A glutamate on an acidic stretch of helix marks this site, where the first and third binding loops of a nanobody (CDR1 and CDR3) converge. The target is a DUF3887 domain-containing protein from Marseilla massiliensis. All structures and binding effects described here are computed predictions, not measurements.

Target sequence: MKIRHILLSSAMLLLASCGQQHKAESVVEDFMENNLKDASALQIVEYSDIDSTRYLNDSIINKLRNTAKNSSMYAGRTEFAQRNKDEKLIIIRVRYKINGQDFHDTFYLNKEMTGVIALKNN

Starting nanobody: EVQLVESGGGLVQAGGSLRLSCAASGSISNIRTMGWYRQAPGKQRVVVASISRNGSISYSNSVKGRFTISRDNAKNTVYLQMNSLKPEDTAVYYCWLQKRGGAEYWGQGTQVTVSS

In silico complex, binder last:
């Protein structure tokens, strides 16, 4: 008698969910390592579960990008990934510390999770 | 798992020097940052110094100019050279590292005592 396919399907679905979560975390961590002025002092505390939104328009994205680029925390040459028009964005939040000080940021990723579209310091 | 083994602590007079070492072993792939924290009696554990894989360094203000962190990536070892020691530096010093993804590992701690 062959082993039940239902168990294999459930395990594959859970692994696919973990893979997308891990991919999002990796994109954010690369962005932070490359663009935080004090990246060597970075201590990751926690990532949120990923979520999504269609409600961030280009005006909001540009404001978030400008705020981040003018931040004392991020290098002035911080670059954001290009957005496809009307693309759904992936949301992930990170709690972290720099030299013992706590921070919380929201990251918006492109659908393919290849880059950061915008971020918001909370 | 990762194991961290500290060495080099001890008793020293004010103005003296100590060199701490911490060797990482076990599942040592994807280490993002290594560093040192300290905990003085009755106080919170606080960061002293950290060094990233690419060599970028951060120090707390209380140790800048007196302490030097360095890293030997081939040995997965981090060092803390502590010069011009003050009684206020008396603490248990902990080696720390964080992998990509946020997993953290701590050493057992080594006592540094600076007598006046």
């Amino acid at each position: 008698m062959k082993i039940r396919h239902i168990l294999l399907s459930s395990a594959m679905l859970l692994l696919a969910s973990c893979g997308q979560q891990h991919k999002a975390e990796s994109v954010v961590e690369d962005f932070m390592e490359n663009n935080l002025k004090d990246a060597s002092a970075l201590q990751i505390v926690e990532y949120s579960d990923i979520d999504s939104t269609r409600y961030l328009n280009d005006s909001i994205i540009n404001k978030l990008r400008n705020t981040a680029k003018n931040s004392s925390m991020y290098a002035g040459r911080t670059e954001f990934a290009q957005r496809n028009k009307d693309e759904k964005l992936i949301i992930i939040r990170v709690r972290y510390k720099i030299n013992g000080q706590d921070f919380h940021d929201t990251f918006y990723l492109n659908k393919e999770m290849t880059g950061v579209i915008a971020l918001k310091n909370n | 798992e990762v194991q961290l083994v500290e060495s080099g602590g001890g008793l020293v007079q004010a103005g003296g020097s100590l060199r701490l070492s911490c060797a990482a072993s076990g599942s040592i792939s994807n280490i993002r940052t290594m560093g040192w924290y300290r905990q003085a009696p009755g106080k919170q554990r606080v960061v002293v110094a950290s060094i990233s894989r690419n060599g970028s360094i951060s120090y707390s203000n209380s140790v800048k100019g007196r302490f030097t962190i360095s890293r030997d990536n081939a040995k997965n070892t981090v060092y803390l050279q502590m010069n011009s020691l003050k009684p206020e530096d008396t603490a248990v010093y902990y080696c720390w590292l964080q992998k990509r993804g946020g997993a953290e590992y701590w050493g057992q701690g080594t006592q540094v005592t600076v007598s006046s």

Numbering is sequential along each chain and follows no antibody scheme. The target's site runs from the helix bearing Ser26, Glu29, Asp30 and Glu33, through a short helical segment around Ser40, to a strand bearing Gln43 and Ile44. Each step edits the incumbent, the best binder so far, and edits carry forward only when the step improves on it.

## Step 1: position 32

Changing the binder's arginine 32 to tyrosine sharply decreases its predicted affinity. In CDR1, Arg32 lies against the target's Glu29, Glu33 and Leu42, forming a salt bridge with Glu29 and a hydrogen bond to the Leu42 backbone. The variant cannot be placed reliably on the target, plausibly because a neutral ring cannot replace that charge pairing.

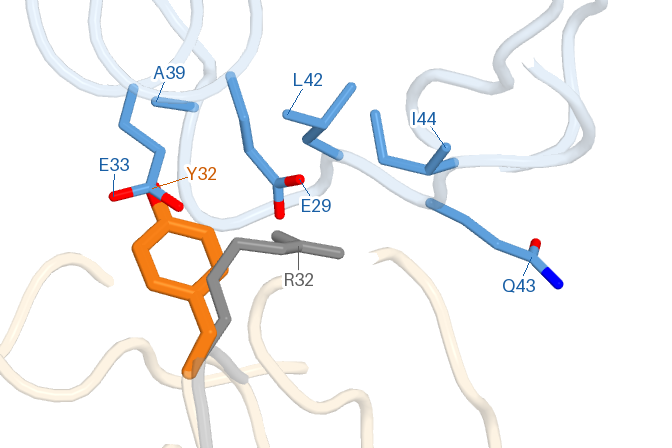
Arginine 32 to tyrosine, overlaid on the earlier pose, with the old side chain gray, the new one orange and target residues including Glu29, Glu33 and Leu42 blue. These views use one predicted model apiece and draw its polar contacts as dashes; the text goes by what most predictions agree on, which may be fewer bonds.

## Step 2: positions 50 and 104

With serine 50 to alanine and glutamate 104 to glutamine, predicted binding improves, and both edits enter the incumbent. In CDR2, Ala50 gives up serine's hydrogen bond to the target's Ser40 backbone and only grazes that residue. In CDR3, Gln104 keeps the hydrogen bond to the target's Gln43 and now also rests against it. Shedding a negative charge may suit this acidic site, but neither edit can be credited alone.

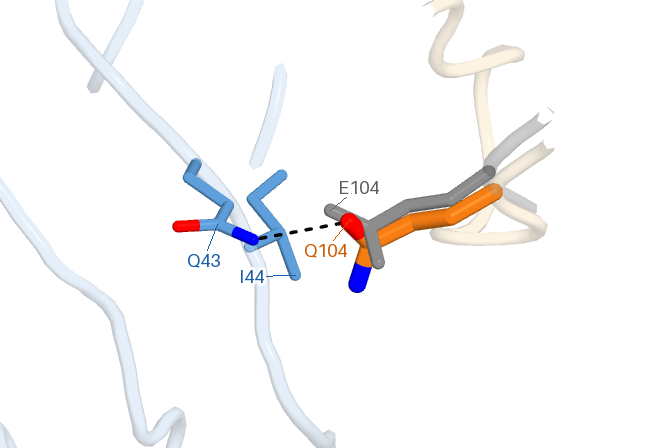
Glutamate 104 to glutamine, beside the target's Gln43 and Ile44.

## Step 3: positions 99 and 102

Lysine 99 to tyrosine, together with glycine 102 to leucine, seems to hurt modelled binding badly. Beforehand, these CDR3 residues only brush the target, Lys99 at Glu29 and Gly102 at Ile44. Afterwards no dependable binding arrangement emerges. Such light contacts do not explain so large a loss.

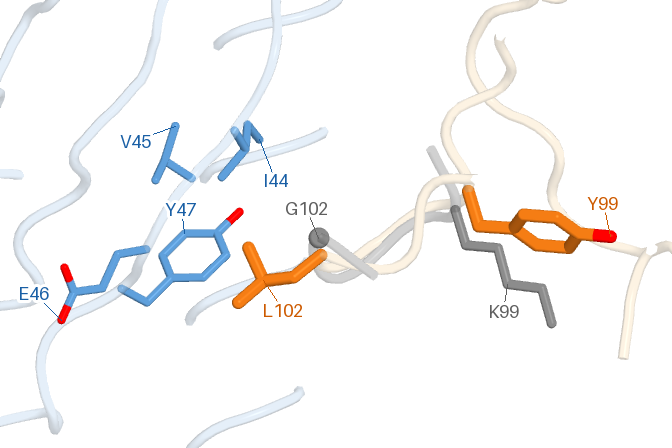
Lysine 99 to tyrosine and glycine 102 to leucine, with target residues Ile44 through Tyr47.

## Step 4: positions 101 and 104

For glycine 101 to isoleucine with glutamine 104 to leucine, the computed verdict is much weaker binding. The incumbent's Gly101 backbone hydrogen-bonds to the target's Glu29, and its Gln104 to the target's Gln43. The variant's placement is uncertain. Leucine cannot make a side-chain hydrogen bond, and branched isoleucine may distort CDR3, so either edit could be responsible.

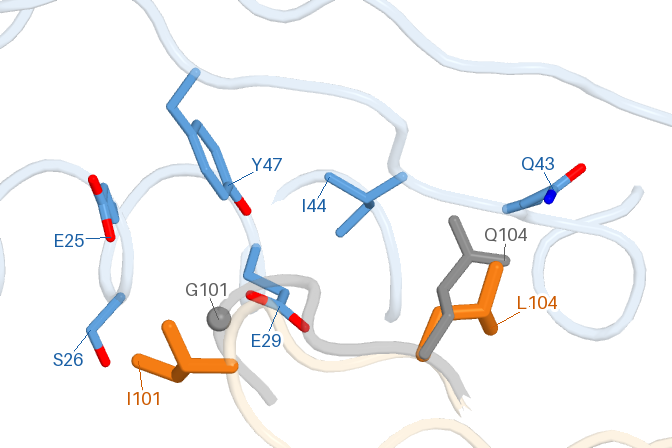
Glycine 101 to isoleucine and glutamine 104 to leucine, overlaid on the earlier pose near the target's Glu29, Gln43 and Ile44.

## Step 5: positions 98 and 103

Predicted binding strength with glutamine 98 to asparagine and alanine 103 to lysine is far lower than for the incumbent. In CDR3, Gln98 leans on the target's Ile44 and hydrogen-bonds to its backbone, while Ala103 has no lasting contact. The variant yields no trustworthy complex. Asparagine may be too short to reach the strand, though the lysine's effect cannot be separated out.

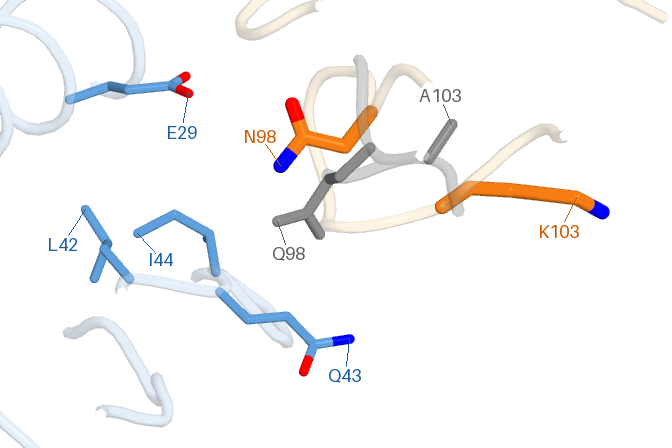
Glutamine 98 to asparagine and alanine 103 to lysine, with the target's Glu29, Leu42, Gln43 and Ile44.

## Step 6: position 104

The glutamine 104 to asparagine edit greatly decreases the binder's expected affinity. Gln104 both touches and hydrogen-bonds to the target's Gln43, whereas the variant has no well-defined position on the target. Asparagine offers the same amide on a chain one carbon shorter, which suggests that reach matters here as well as polarity.

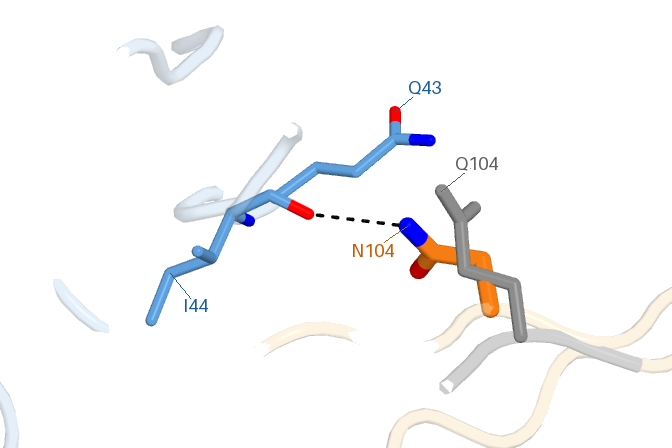
Glutamine 104 to asparagine, next to the target's Gln43 and Ile44.

## Step 7: position 58

With serine 58 to threonine, modelled binding improves over the incumbent, and the edit is kept. This CDR2 residue retains its backbone hydrogen bond to the target's Ser40 and its contact with Ala41. It now also meets Asp38 and hydrogen-bonds to Ser40 through its side chain.

Elsewhere, new hydrogen bonds join the binder's Arg32 to the target's Ala39 backbone, Thr33 to the Ser40 backbone, and the Ala50 backbone to Ser40. The binder's Arg53 loses its salt bridges to Asp30 and Glu33. Threonine's added methyl group may seat the loops more snugly around Ser40.

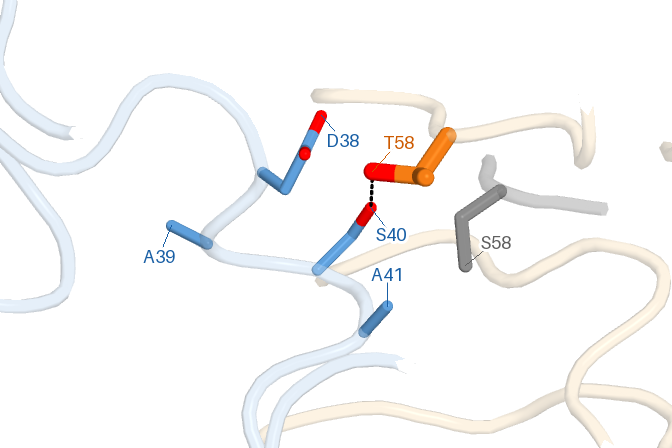
Serine 58 to threonine, with the target's Asp38, Ala39, Ser40 and Ala41.

## Step 8: positions 57 and 102

Isoleucine 57 to leucine, paired with glycine 102 to asparagine, is predicted to hurt binding severely. Either residue at position 57 in CDR2 only skims the target's Ser40. Asn102 makes more contact than glycine, lying against the target's Ile44 and Val45 and bonding to the Val45 backbone, and the binder's Arg53 regains its salt bridges. However, the hydrogen bonds just gained by Arg32, Thr33 and Ala50 disappear, which may outweigh those additions.

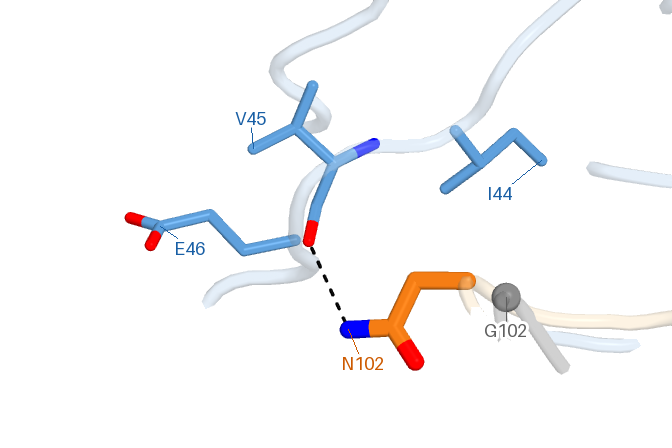
Glycine 102 to asparagine, beside the target's Ile44, Val45 and Glu46.

## Step 9: positions 58 and 100

The verdict on threonine 58 to glutamate with arginine 100 to asparagine is a large loss of predicted binding. Thr58 holds the target's Ser40 segment, while Arg100 in CDR3 forms salt bridges with the target's Asp30 and Glu33. No convincing complex is found for the variant. Both edits make the binder more negative, probably a poor match for this acidic surface.

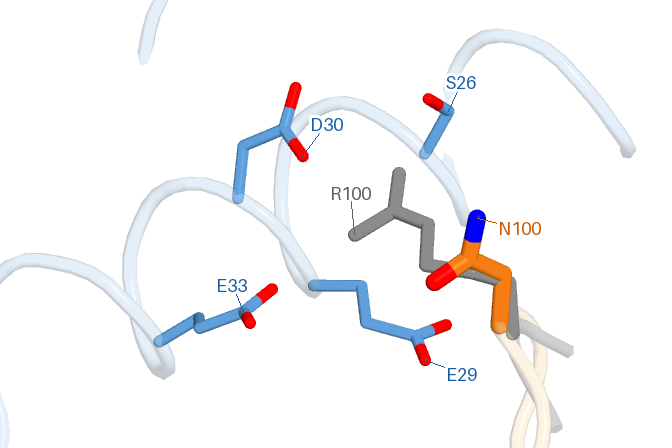
Arginine 100 to asparagine, overlaid on the earlier pose by the target's Ser26, Glu29, Asp30 and Glu33.

## Step 10: position 32

Computed binding strength for the arginine 32 to serine variant is far below the incumbent's. Arg32 by now links the target's Glu29 with the backbones of Ala39 and Leu42, and with serine the binder finds no reliable seat. A small residue fails as tyrosine does, pointing to the loss of arginine's charge and reach more than to crowding.

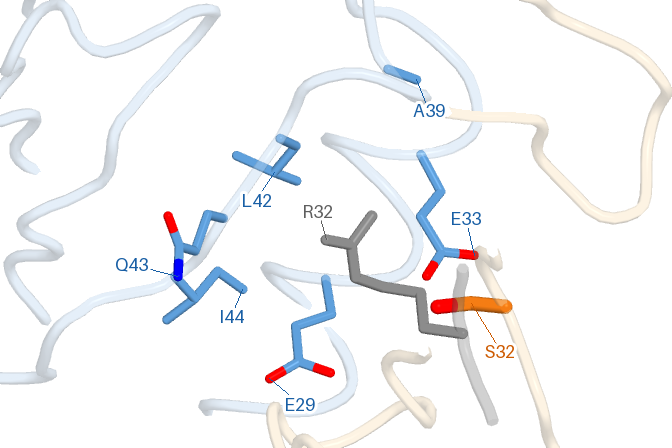
Arginine 32 to serine, among the target's Glu29, Glu33, Ala39 and Leu42.

## Step 11: position 52

Changing serine 52 to glycine increases the binder's predicted affinity, and this variant becomes the incumbent. Ser52 in CDR2 presses against the target's Ser40, which glycine hardly reaches, but the neighbouring binder residue Arg53 gains a salt bridge to the target's Glu33. Glycine's backbone freedom may let the loop make that bridge while preserving the hydrogen bonds around Ser40.

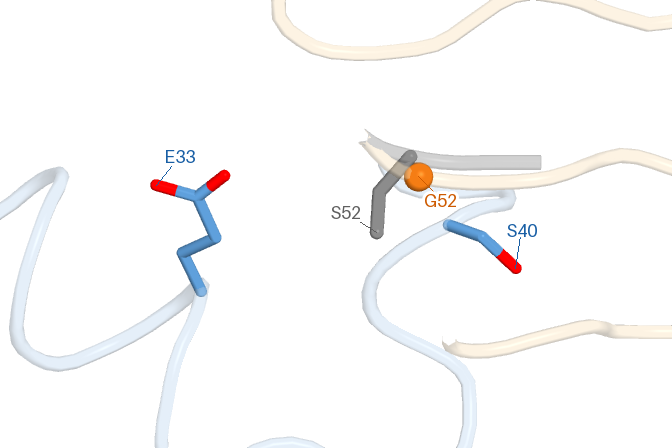
Serine 52 to glycine, with the target's Glu33 and Ser40.

## Step 12: positions 100 and 102

With arginine 100 to lysine and glycine 102 to aspartate, modelled binding deteriorates steeply. The incumbent's Arg100 engages the target's Ser26, Glu29, Asp30 and Glu33, and its Gly102 sits lightly by Ile44. The variant's contacts cannot be assigned with confidence. Lysine keeps the charge but lacks arginine's broad hydrogen-bonding group, while aspartate adds bulk and negative charge, so either may contribute.

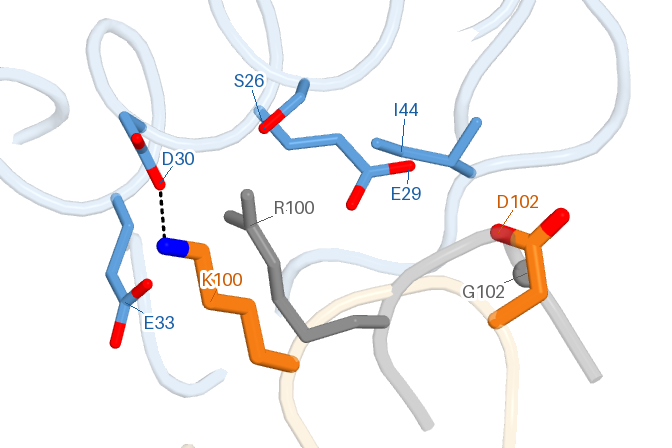
Arginine 100 to lysine and glycine 102 to aspartate, with the target's Ser26, Glu29, Asp30, Glu33 and Ile44.

## Step 13: position 57

Isoleucine 57 to proline seems to hurt predicted binding greatly. Contact with the target's Ser40 is marginal before and after. The binder gains hydrogen bonds from Tyr37 to Gln43 and from its Ser56 backbone to Ser40, but loses those from Arg32 to Ala39 and from Thr33 and Ala50 to Ser40. Proline's constrained backbone probably reshapes CDR2 at the expense of this network.

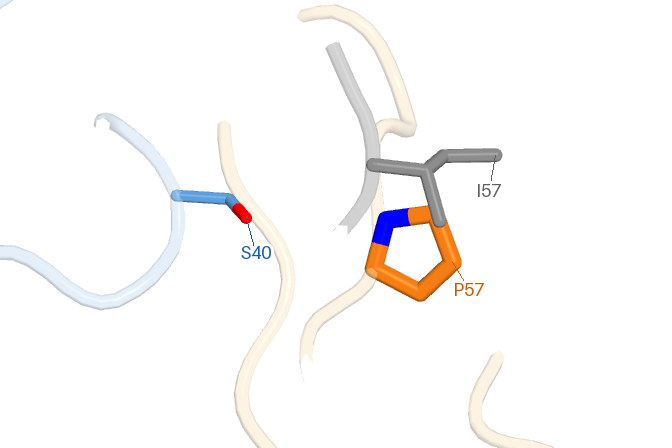
Isoleucine 57 to proline, near the target's Ser40.

## Step 14: position 58

For threonine 58 to glutamate alone, the computed verdict is far worse binding. Thr58 fits against the target's Asp38 and Ala41 and bonds to Ser40, whereas the variant settles into no clear pose. A longer, negative side chain may be repelled by Asp38. This edit is therefore damaging even without its partner from step 9.

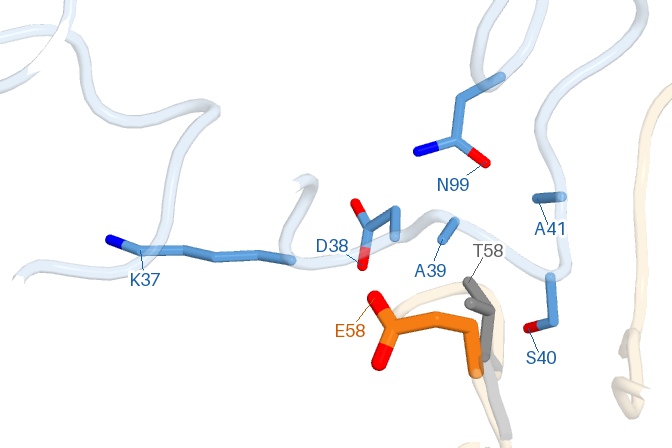
Threonine 58 to glutamate, overlaid on the earlier pose with target residues Lys37 through Ala41 and Asn99.

## Step 15: position 102

Expected binding strength for glycine 102 to arginine is much lower than for the incumbent. Where glycine scarcely meets the target's Ile44, arginine lies along Ile44 and Val45 and bonds to the Val45 backbone. The binder's Trp96 and Arg100 also gain contacts, but Gln98 loses its hold on Gln43 and the Ile44 backbone, and Arg32 its bond to Ala39. As in step 8, a side chain here appears to gain strand contact at the cost of more useful interactions.

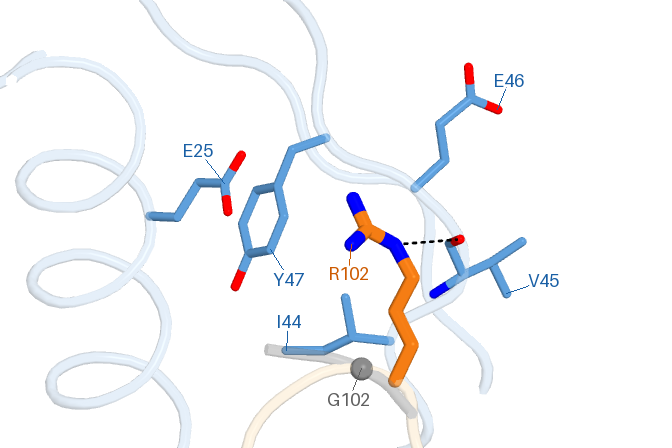
Glycine 102 to arginine, with the target's Glu25 and Ile44 through Tyr47.

## Step 16: position 98

The glutamine 98 to tryptophan edit strongly decreases the binder's modelled affinity. Gln98 nestles against the target's Gln43 and Ile44 and bonds to the Ile44 backbone. With tryptophan, no credible docking remains. Its large ring probably cannot reproduce the fit of a slender amide against the strand.

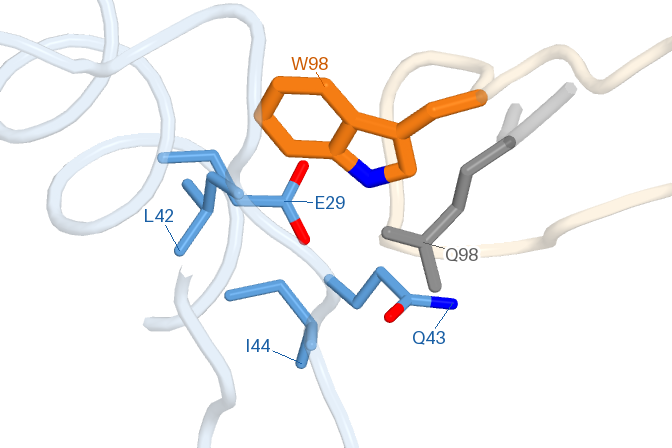
Glutamine 98 to tryptophan, beside the target's Glu29, Leu42, Gln43 and Ile44.

## Step 17: position 100

With arginine 100 to serine, predicted binding falls far below the incumbent's. Arg100 hydrogen-bonds to the target's Ser26, lies across Glu29 and pairs with Asp30 and Glu33. The variant's binding mode is unresolved, presumably because a short, neutral side chain can neither span this helix face nor complement its charge.

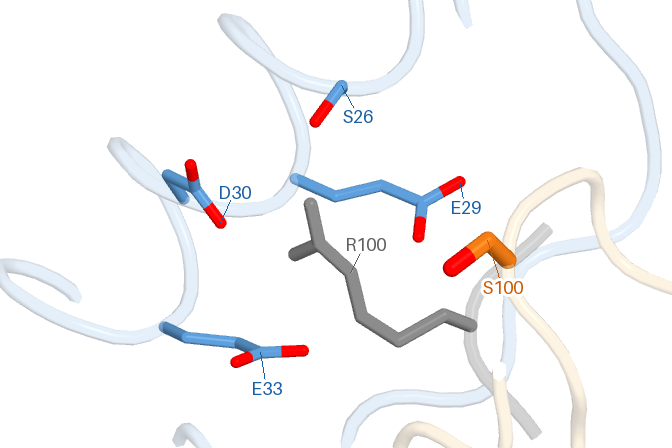
Arginine 100 to serine, with the target's Ser26, Glu29, Asp30 and Glu33.

## Step 18: position 32

Arginine 32 to phenylalanine is expected to hurt binding badly. Phenylalanine has no group to replace arginine's salt bridge to the target's Glu29 or its bonds to the Ala39 and Leu42 backbones, and the variant cannot be positioned with confidence. Together with tyrosine and serine, this suggests that the position needs a long, positive hydrogen-bond donor.

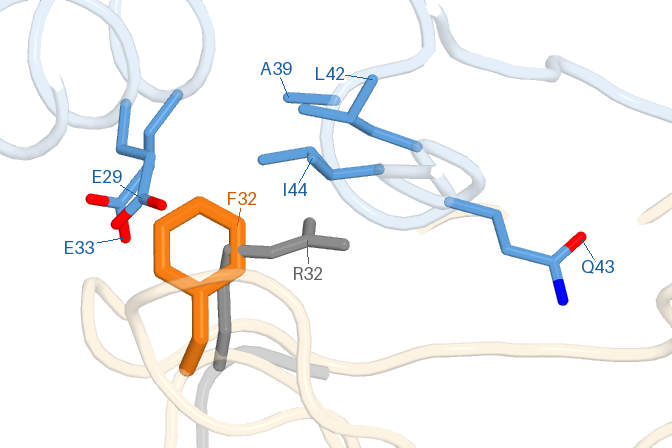
Arginine 32 to phenylalanine, among the target's Glu29, Glu33, Ala39 and Leu42.

## Step 19: position 50

The verdict on alanine 50 to asparagine is much poorer predicted binding. Ala50 sits against the target's Ser40 and bonds to it through its own backbone, while asparagine only brushes Ser40 and Ala41. The binder also loses the bonds from Arg32 to Ala39 and Thr33 to Ser40, along with Thr58's contact with Asp38. The larger side chain may push this segment away.

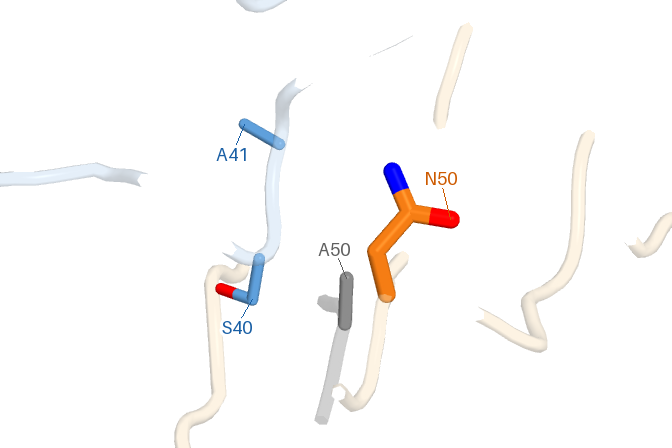
Alanine 50 to asparagine, next to the target's Ser40 and Ala41.

## The resulting design

The best design is that of step 11, combining serine 50 to alanine, serine 52 to glycine, serine 58 to threonine and glutamate 104 to glutamine. Its predicted binding is far better than the starting nanobody's, although confidence in the modelled interface is moderate.

Final nanobody: EVQLVESGGGLVQAGGSLRLSCAASGSISNIRTMGWYRQAPGKQRVVVAAIGRNGSITYSNSVKGRFTISRDNAKNTVYLQMNSLKPEDTAVYYCWLQKRGGAQYWGQGTQVTVSS

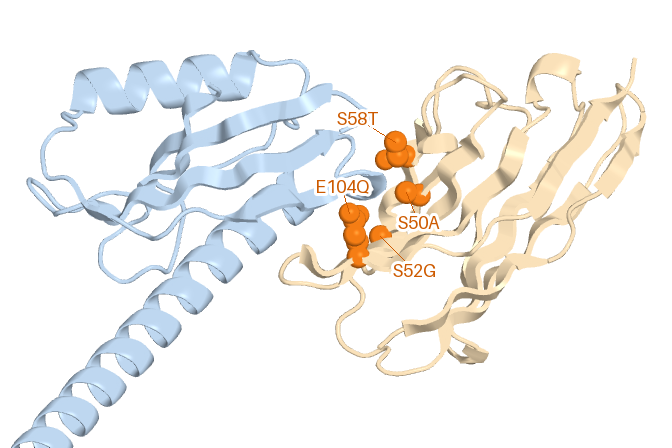
The final complex, with the target pale blue, the binder pale orange and side chains that differ from the start as orange spheres.

## What this target wants

Against the target's acidic helix, the predictions favor arginine at binder positions 32 and 100. Along the strand at Gln43 and Ile44, they favor glutamine at binder positions 98 and 104, apparently for its reach and hydrogen bonding. Around the target's Ser40, they favor compact CDR2 residues: alanine at 50, glycine at 52 and threonine at 58.

They disfavor replacing either arginine, a negative charge at 58, a shorter amide at 104, extra bulk at 50 or 98, proline at 57 and every side chain tried in place of Gly102. Added contacts alone are a poor guide: the favored design preserves the hydrogen bonds to the target's Ala39, Ser40 and Ile44, and variants that trade them for other contacts fare worse.